# Ranking minibinder variants against a DinB-like protein

The target is a DinB-like domain-containing protein from Bacillales.

Target sequence: MRKDFVFHLYNVEHDNFMNLLAKCPEDQRMVIPQGFNTSLYWHLGHVLRITEFHVFGLSQQTMSLPQNYKDLFHYGTKVTDWKEEQLAQLPAWDTMTAQLKEQREHIYNALKDRLEEPVPENFKKAENFGELILTTAAHLSNHNGVVAAMLQVLQQK

Starting binder: SNMDEQLTEDEVRAFVRALFPTAGPTENDLVALLQFIAKKNPKFKRLLHKALDSAEKGEEVDPKVAKKIKDKLKKVYNASGGDNSFYKALAD

Here is the predicted structure of the unmutated complex.
């Protein structure tokens, strides 16, 4: 497994995601476009949370994002189900984009020399850290496609 | 489905669509996670088979069964990875 290609692939998807998020007007971040069931705000939090879960959670490493992100952004969550106390604790968009940038740097710094190190059996069937990074890059690529489509709907007029 | 038999991806996917209609791009991860939990936890496997039996009849999933499945998922994804709590949550 080539070290530089694993990180290159993840970095491409990360940069695409950041570029797509930057295209969203501030007043549309919480809007659920017709034909979709969530917002770009949710996708930002979801990518942030699930990347940490894939790379560090499934590998039994320390996870550092705020604990409430688990309930806000994990698999199967939806923005219409957020309770009043959760709404009061929603992180700012700019806080999360900063965390996403920090996450990319942390993944590289923590794992650049550990890509072939084995990880426990997991539902993504990754056998080492490199494969966990590839797994989360694929997840991010899927969300990039969805977010790009959401932006097109939001920009239709 | 027979409770001793392997859960199929198609059966679990139909269930995920019924239980989490807003899953959207997270559907595949939910399918894979439910199958993995069922592989590791026989009590959960039986619970998921109950839900699949309802889906095969074209019925809504029993609310008590659905709640137990959602509660298990929440326990698993709320577990910390740094102290083996994720894997304990799978087994419980």
């Amino acid at each position: 497994m080539r070290k530089d290609f694993v990180f290159h692939l993840y970095n491409v998807e990360h940069d695409n995601f950041m570029n797509l998020l930057a295209k969203c007007p501030e007043d549309q971040r919480m809007v659920i476009p017709q034909g979709f069931n969530t917002s770009l705000y949710w996708h930002l939090g979801h990518v942030l949370r699930i990347t940490e879960f894939h790379v560090f959670g499934l590998s039994q490493q320390t996870m550092s994002l705020p604990q409430n992100y688990k309930d806000l952004f994990h698999y199967g969550t939806k923005v219409t189900d957020w309770k009043e106390e959760q709404l009061a604790q929603l992180p700012a968009w700019d806080t999360m984009t900063a965390q996403l940038k920090e996450q990319r740097e942390h993944i590289y710094n923590a794992l650049k020399d550990r890509l072939e190190e084995p990880v426990p059996e997991n539902f993504k069937k990754a056998e080492n850290f490199g494969e966990l990074i590839l797994t989360t890059a694929a997840h991010l690529s899927n969300h990039n496609g969805v977010v790009a489509a959401m932006l097109q709907v939001l920009q239709q007029k | 489905s027979n409770m001793d038999e392997q859960l199929t991806e198609d059966e679990v996917r139909a269930f995920v669509r019924a239980l989490f209609p807003t899953a959207g791009p997270t559907e595949n991860d939910l399918v894979a996670l439910l199958q993995f939990i069922a592989k590791k936890n026989p009590k959960f496997k039986r619970l998921l088979h109950k839900a699949l039996d309802s889906a095969e009849k074209g019925e809504e999933v029993d609310p008590k069964v659905a709640k137990k499945i959602k509660d298990k998922l929440k326990k698993v994804y709320n577990a910390s990875g740094g102290d083996n709590s994720f894997y304990k949550a799978l087994a419980d």

Every structure here is computed, and every gain, loss or lack of change is an estimate rather than a measurement.

## 1. A79G

A79G, in the binder's fourth helix, is predicted to improve binding. The alanine only grazes target M63, and the glycine has no steady partner. Elsewhere, binder N84 settles against target Q60, while binder P25, T26 and Y87 each give up some contact. These shifts don't explain the gain. The mutant becomes the template, the design on which further swaps are made.

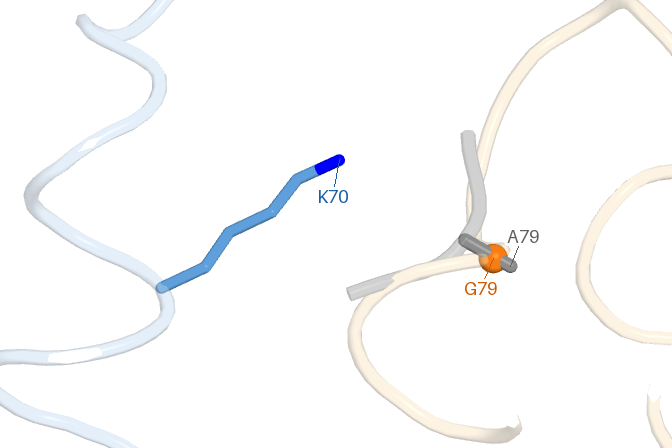
A79G near target K70, with the old side chain in gray, the new residue in orange and the target in blue. Only one of the repeated predictions is pictured each time, with dashes for its possible hydrogen bonds; the text goes by what most predictions agree on, which may be fewer bonds.

## 2. F36Y, K74F and Y77V

With F36Y in helix 2 and K74F and Y77V in helix 4, the mutant ranks far worse. In the template, binder F36 lies against target E121, N122 and F123, binder K74 forms a salt bridge with target D71, and binder Y77 rests on target H74. The mutant cannot be placed reliably, so its contacts are unknown. Losing the lysine's charge could matter, but no single swap can be blamed. The template stays.

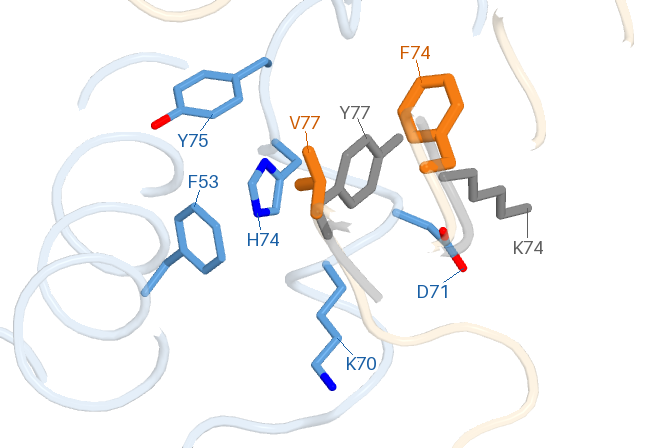
Y77V and K74F laid onto the template's pose, with target F53, K70, D71, H74 and Y75.

## 3. Y77Q

Predicted affinity increases sharply with Y77Q alone. Like the tyrosine, the glutamine touches target H74 and hydrogen bonds through its backbone to target R49. It adds hydrogen bonds to target H74 and the backbone of target Y75, and also leans on Y75. A slim amide that can both donate and accept hydrogen bonds probably suits this spot better than a bulky ring. Binder P25 and T26 also regain contact with target V146 and H46, respectively. Y77Q is carried forward.

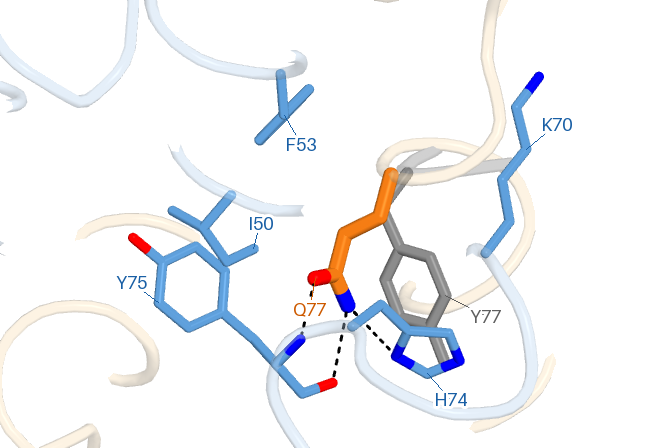
Y77Q among target I50, F53, K70, H74 and Y75.

## 4. T26D, G79A and G82P

Combining T26D, G79A and G82P gives higher predicted affinity. In helix 2, binder T26 sits against target H46 and Y75. The aspartate keeps those contacts and adds hydrogen bonds to target H46, H139 and H143, a histidine cluster that is a natural partner for a carboxylate.

In the loop after helix 4, the new proline meets target Q61, where glycine had no lasting contact. G79A restores the original alanine, which has no steady partner. D26 is the most plausible contributor, though this mutant doesn't isolate it. All three swaps enter the template.

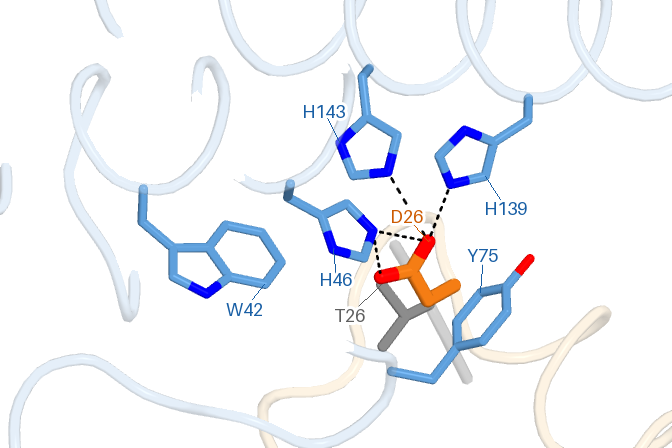
T26D with target W42, H46, Y75, H139 and H143.

## 5. F20T and D29V

The pair F20T and D29V is predicted to impair binding severely. Binder F20, in a loop, rests on target G76, a contact threonine doesn't hold. In helix 2, binder D29 has a hydrogen bond to target Y75 and a salt bridge to target K124. Valine touches target Y75 and F123 but can form neither polar link. Either swap could account for the drop, and neither is kept.

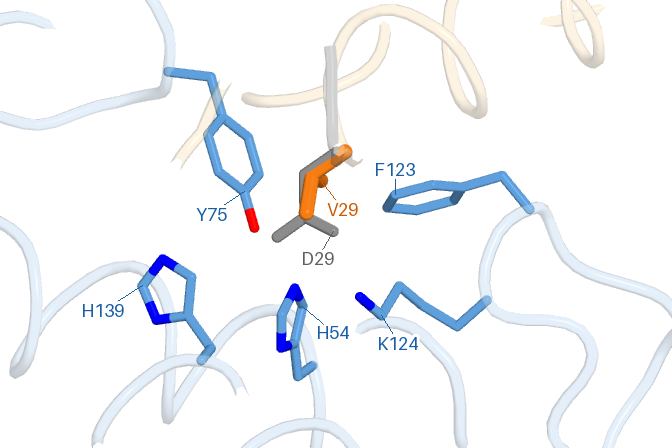
D29V with target H54, Y75, F123, K124 and H139.

## 6. P25S, K74T and Q77T

Predicted affinity is about the same after P25S, K74T and Q77T. Binder P25, just before helix 2, lies against target N142, H143 and V146, whereas serine makes only a backbone hydrogen bond to N142. Binder T74 loses the salt bridge to target D71. Binder T77 lacks glutamine's side-chain hydrogen bonds but touches target F53 and H74.

New contacts, including a hydrogen bond from binder N78 to target R49, may offset the losses, though the contacts don't fully explain the tie. The template is unchanged.

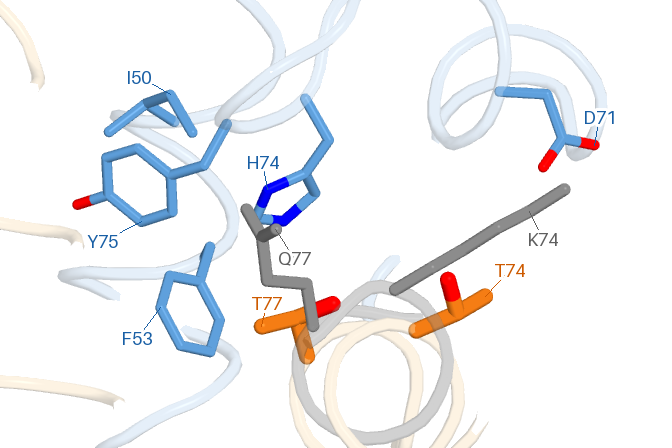
Q77T and K74T with target I50, F53, D71, H74 and Y75.

## 7. L30N, S80V and P82I

A mutant carrying L30N, S80V and P82I is much less likely to bind, by the model. Binder L30 in helix 2 gives target Y75 a hydrophobic neighbor, while asparagine hardly reaches it. In the loop, S80V trades contact with target G57 for target F53, and P82I loses target Q61.

Nearby, binder K74 lets go of target D71 and H74, and binder Q77 loses its backbone bond to target R49. The branched loop residues may be displacing helix 4, but their effect can't be separated from that of L30N. All are dropped.

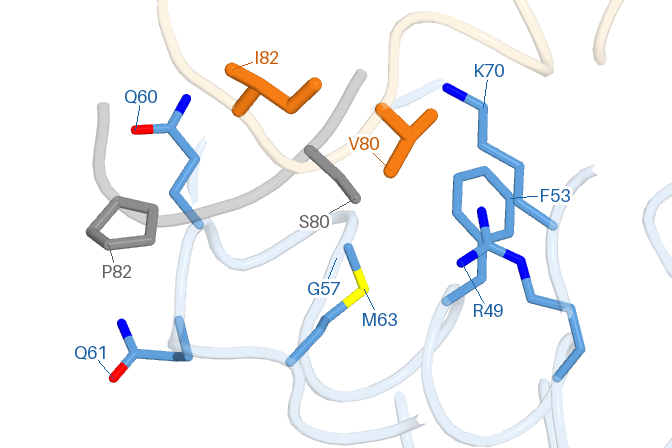
S80V and P82I with target R49, F53, G57, Q60, Q61, M63 and K70.

## 8. E60K

E60K leaves the ranking essentially where it is. Neither residue at this binder loop position makes steady contact with the target, which probably explains why a charge reversal is tolerated. The template keeps E60.

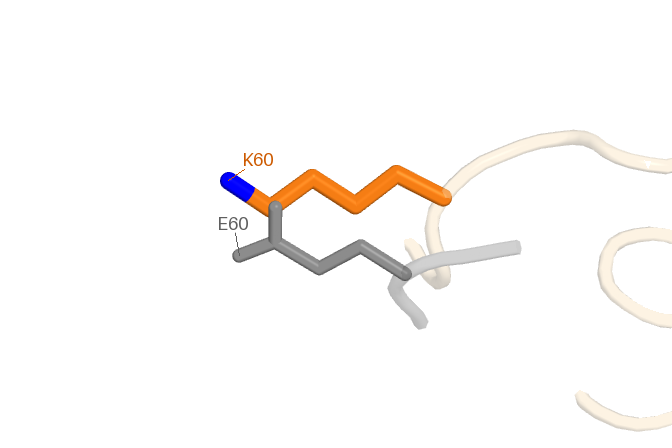
E60K, with the old binder laid onto the new pose and no target residue close enough to draw.

## 9. P25Q, D26E and D29N

With P25Q, D26E and D29N, predicted affinity decreases steeply. Binder Q25 still touches target N142 and V146 and hydrogen bonds to target H143, and binder E26 keeps the bonds to the histidine cluster. The clearest loss is at binder position 29, where asparagine gives up the hydrogen bond to target Y75 and reduces the salt bridge with target K124 to a hydrogen bond.

The missing charge may matter, as may the greater flexibility at binder positions 25 and 26, but the contacts alone don't explain so large a drop. The template stands.

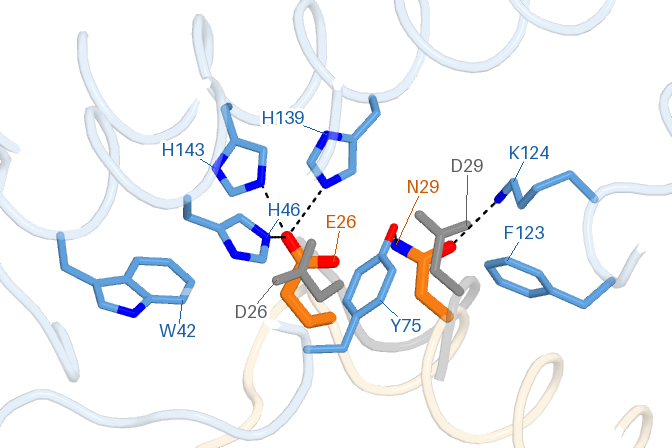
D26E and D29N with target W42, H46, Y75, F123, K124, H139 and H143.

## 10. T22G

T22G has little effect on predicted binding. The threonine, in the loop before helix 2, rests on target N37, which glycine only brushes. That contact appears to be worth little. The swap is not adopted in this step.

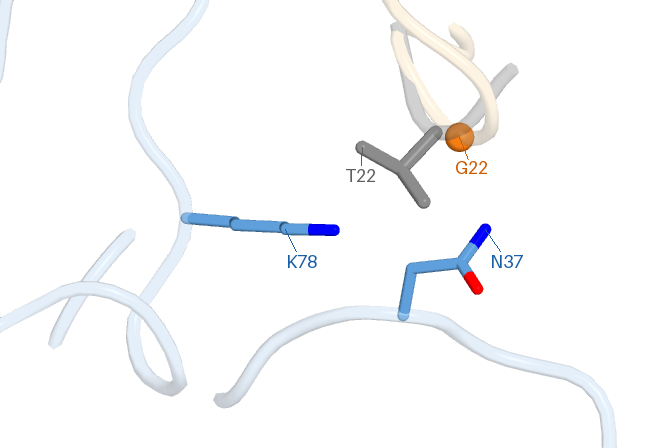
T22G beside target N37 and K78.

## 11. F15V and T22G

F15V together with T22G ranks better than the template. Binder G22 again just skims target N37, and position 15 in helix 1 has no steady target contact with either side chain. Since T22G alone is neutral, the gain points to F15V, by itself or in combination. It may alter the binder's internal packing, but the interface contacts offer no explanation. Both swaps are carried forward.

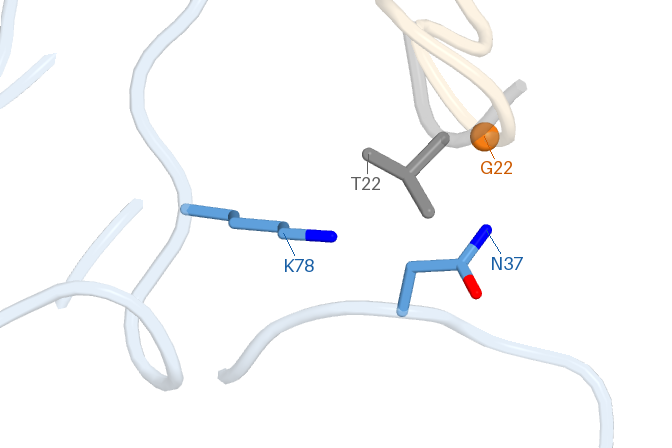
T22G in this double mutant, with target N37 and K78.

## 12. S80F

Predicted affinity hardly moves with S80F. The loop serine already touches target F53 and G57, and phenylalanine extends that to target L58. The ring evidently fits, but the extra hydrophobic contact brings no clear benefit, so the template keeps serine.

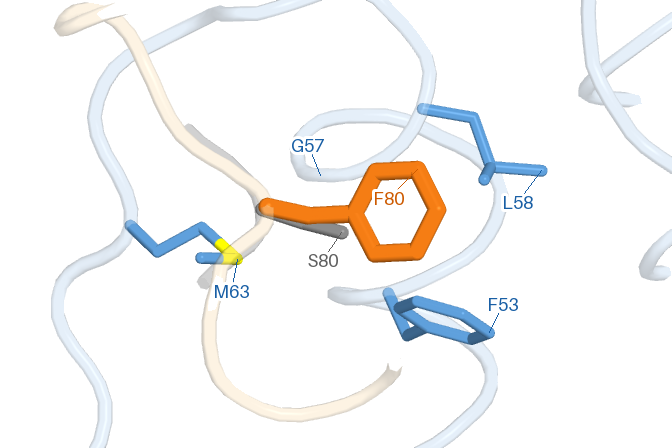
S80F with target F53, G57, L58 and M63.

## 13. N78D

The N78D mutant ranks about level with the template. In helix 4, binder N78 hydrogen bonds to target D71 and, through its backbone, to target K70. Aspartate stays against K70 but loses both bonds and puts a negative charge near D71. Attraction to the lysine, or a new bond from binder Y87 to the backbone of target L58, may compensate. Asparagine stays.

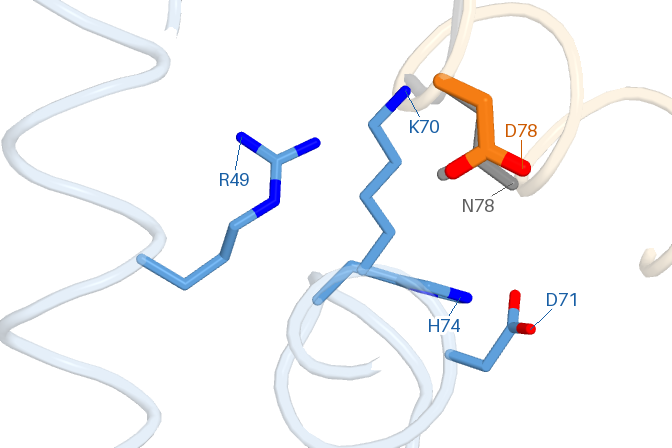
N78D with target R49, K70, D71 and H74.

## 14. P25H, D29Y and N78W

Predicted affinity is far lower with P25H, D29Y and N78W. Binder H25 retains only a glancing contact with target N142. Binder Y29 lies against target Y75 and F123 without aspartate's hydrogen bond or salt bridge, and the unchanged binder D26 loses its bonds to target H139 and H143.

Binder W78 spreads across target R49, Q67, Y69 and K70, trading asparagine's hydrogen bonds for a bond to Q67. Disruption around the histidine cluster probably outweighs anything this adds. The template is retained.

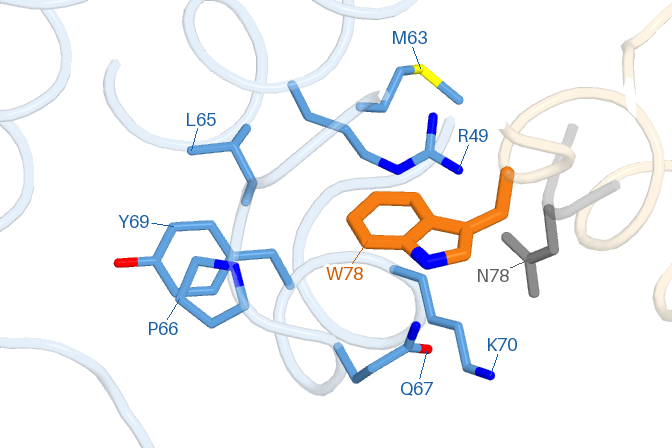
N78W with target R49, M63, L65, P66, Q67, Y69 and K70.

## 15. D26N, A32S and F36W

The helix 2 swaps D26N, A32S and F36W are predicted to impair binding. Binder N26 still bonds to target H46 and H143 but loses H139, consistent with a neutral amide serving the cluster less well than a carboxylate. Binder position 32 only grazes target F123 either way. Binder W36 keeps target N122 and F123 but loses E121, so it may share the blame. None is kept.

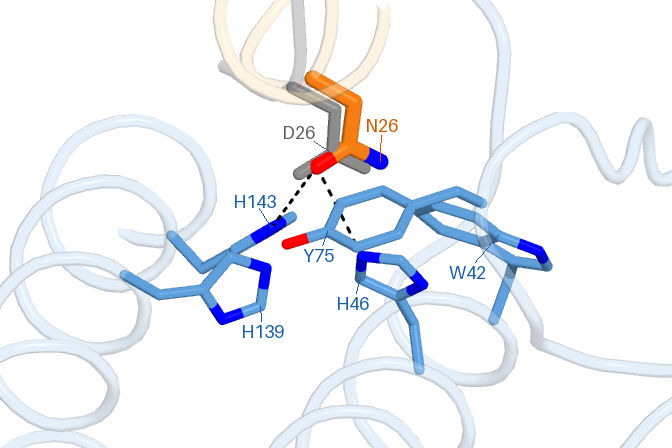
D26N with target W42, H46, Y75, H139 and H143.

## What this target wants from a binder

The best design is mutant 11, which ranks far better than the start and differs from it by F15V, T22G, T26D, Y77Q and G82P.

Final binder: SNMDEQLTEDEVRAVVRALFPGAGPDENDLVALLQFIAKKNPKFKRLLHKALDSAEKGEEVDPKVAKKIKDKLKKVQNASGPDNSFYKALAD

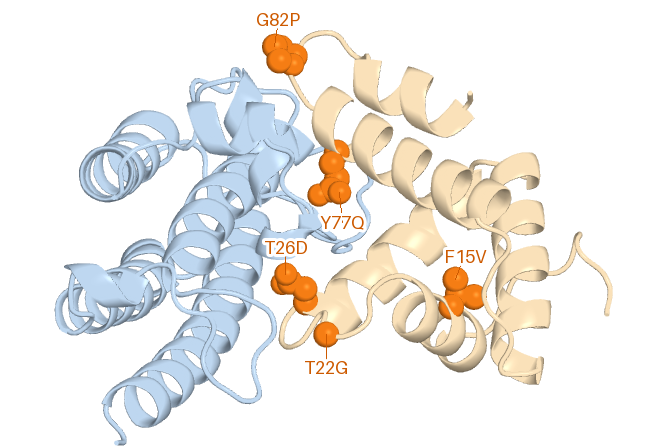
The final complex, with the target in pale blue, the binder in pale orange and side chains that differ from the start as orange spheres.

The predictions favor well-matched polar side chains on binder helices 2 and 4. Aspartate at 26 faces target H46, H139 and H143, and aspartate at 29 engages target Y75 and K124. Glutamine at 77 bonds to target H74 and Y75 and gives the largest predicted gain from a single swap, although threonine is tolerated there in one combination.

Around these, the best model has nonpolar contacts from binder F20, P25, L30, L33, F36, P82, F86 and Y87. Binder K39 and K40 pair with target E121, and binder K74 with target D71. None of these is tested alone. Binder positions 22, 60, 78 and 80 each accept the single swap tried.

The predictions argue against replacing binder D26 or D29, even conservatively, since every mutant that does so ranks worse, though always with other swaps present. With the same caveat, they disfavor polar replacements for binder F20 and L30. Nor do they reward bulk for its own sake: the mutants with large rings at binder positions 78 or 80 touch more of the target there without ranking better.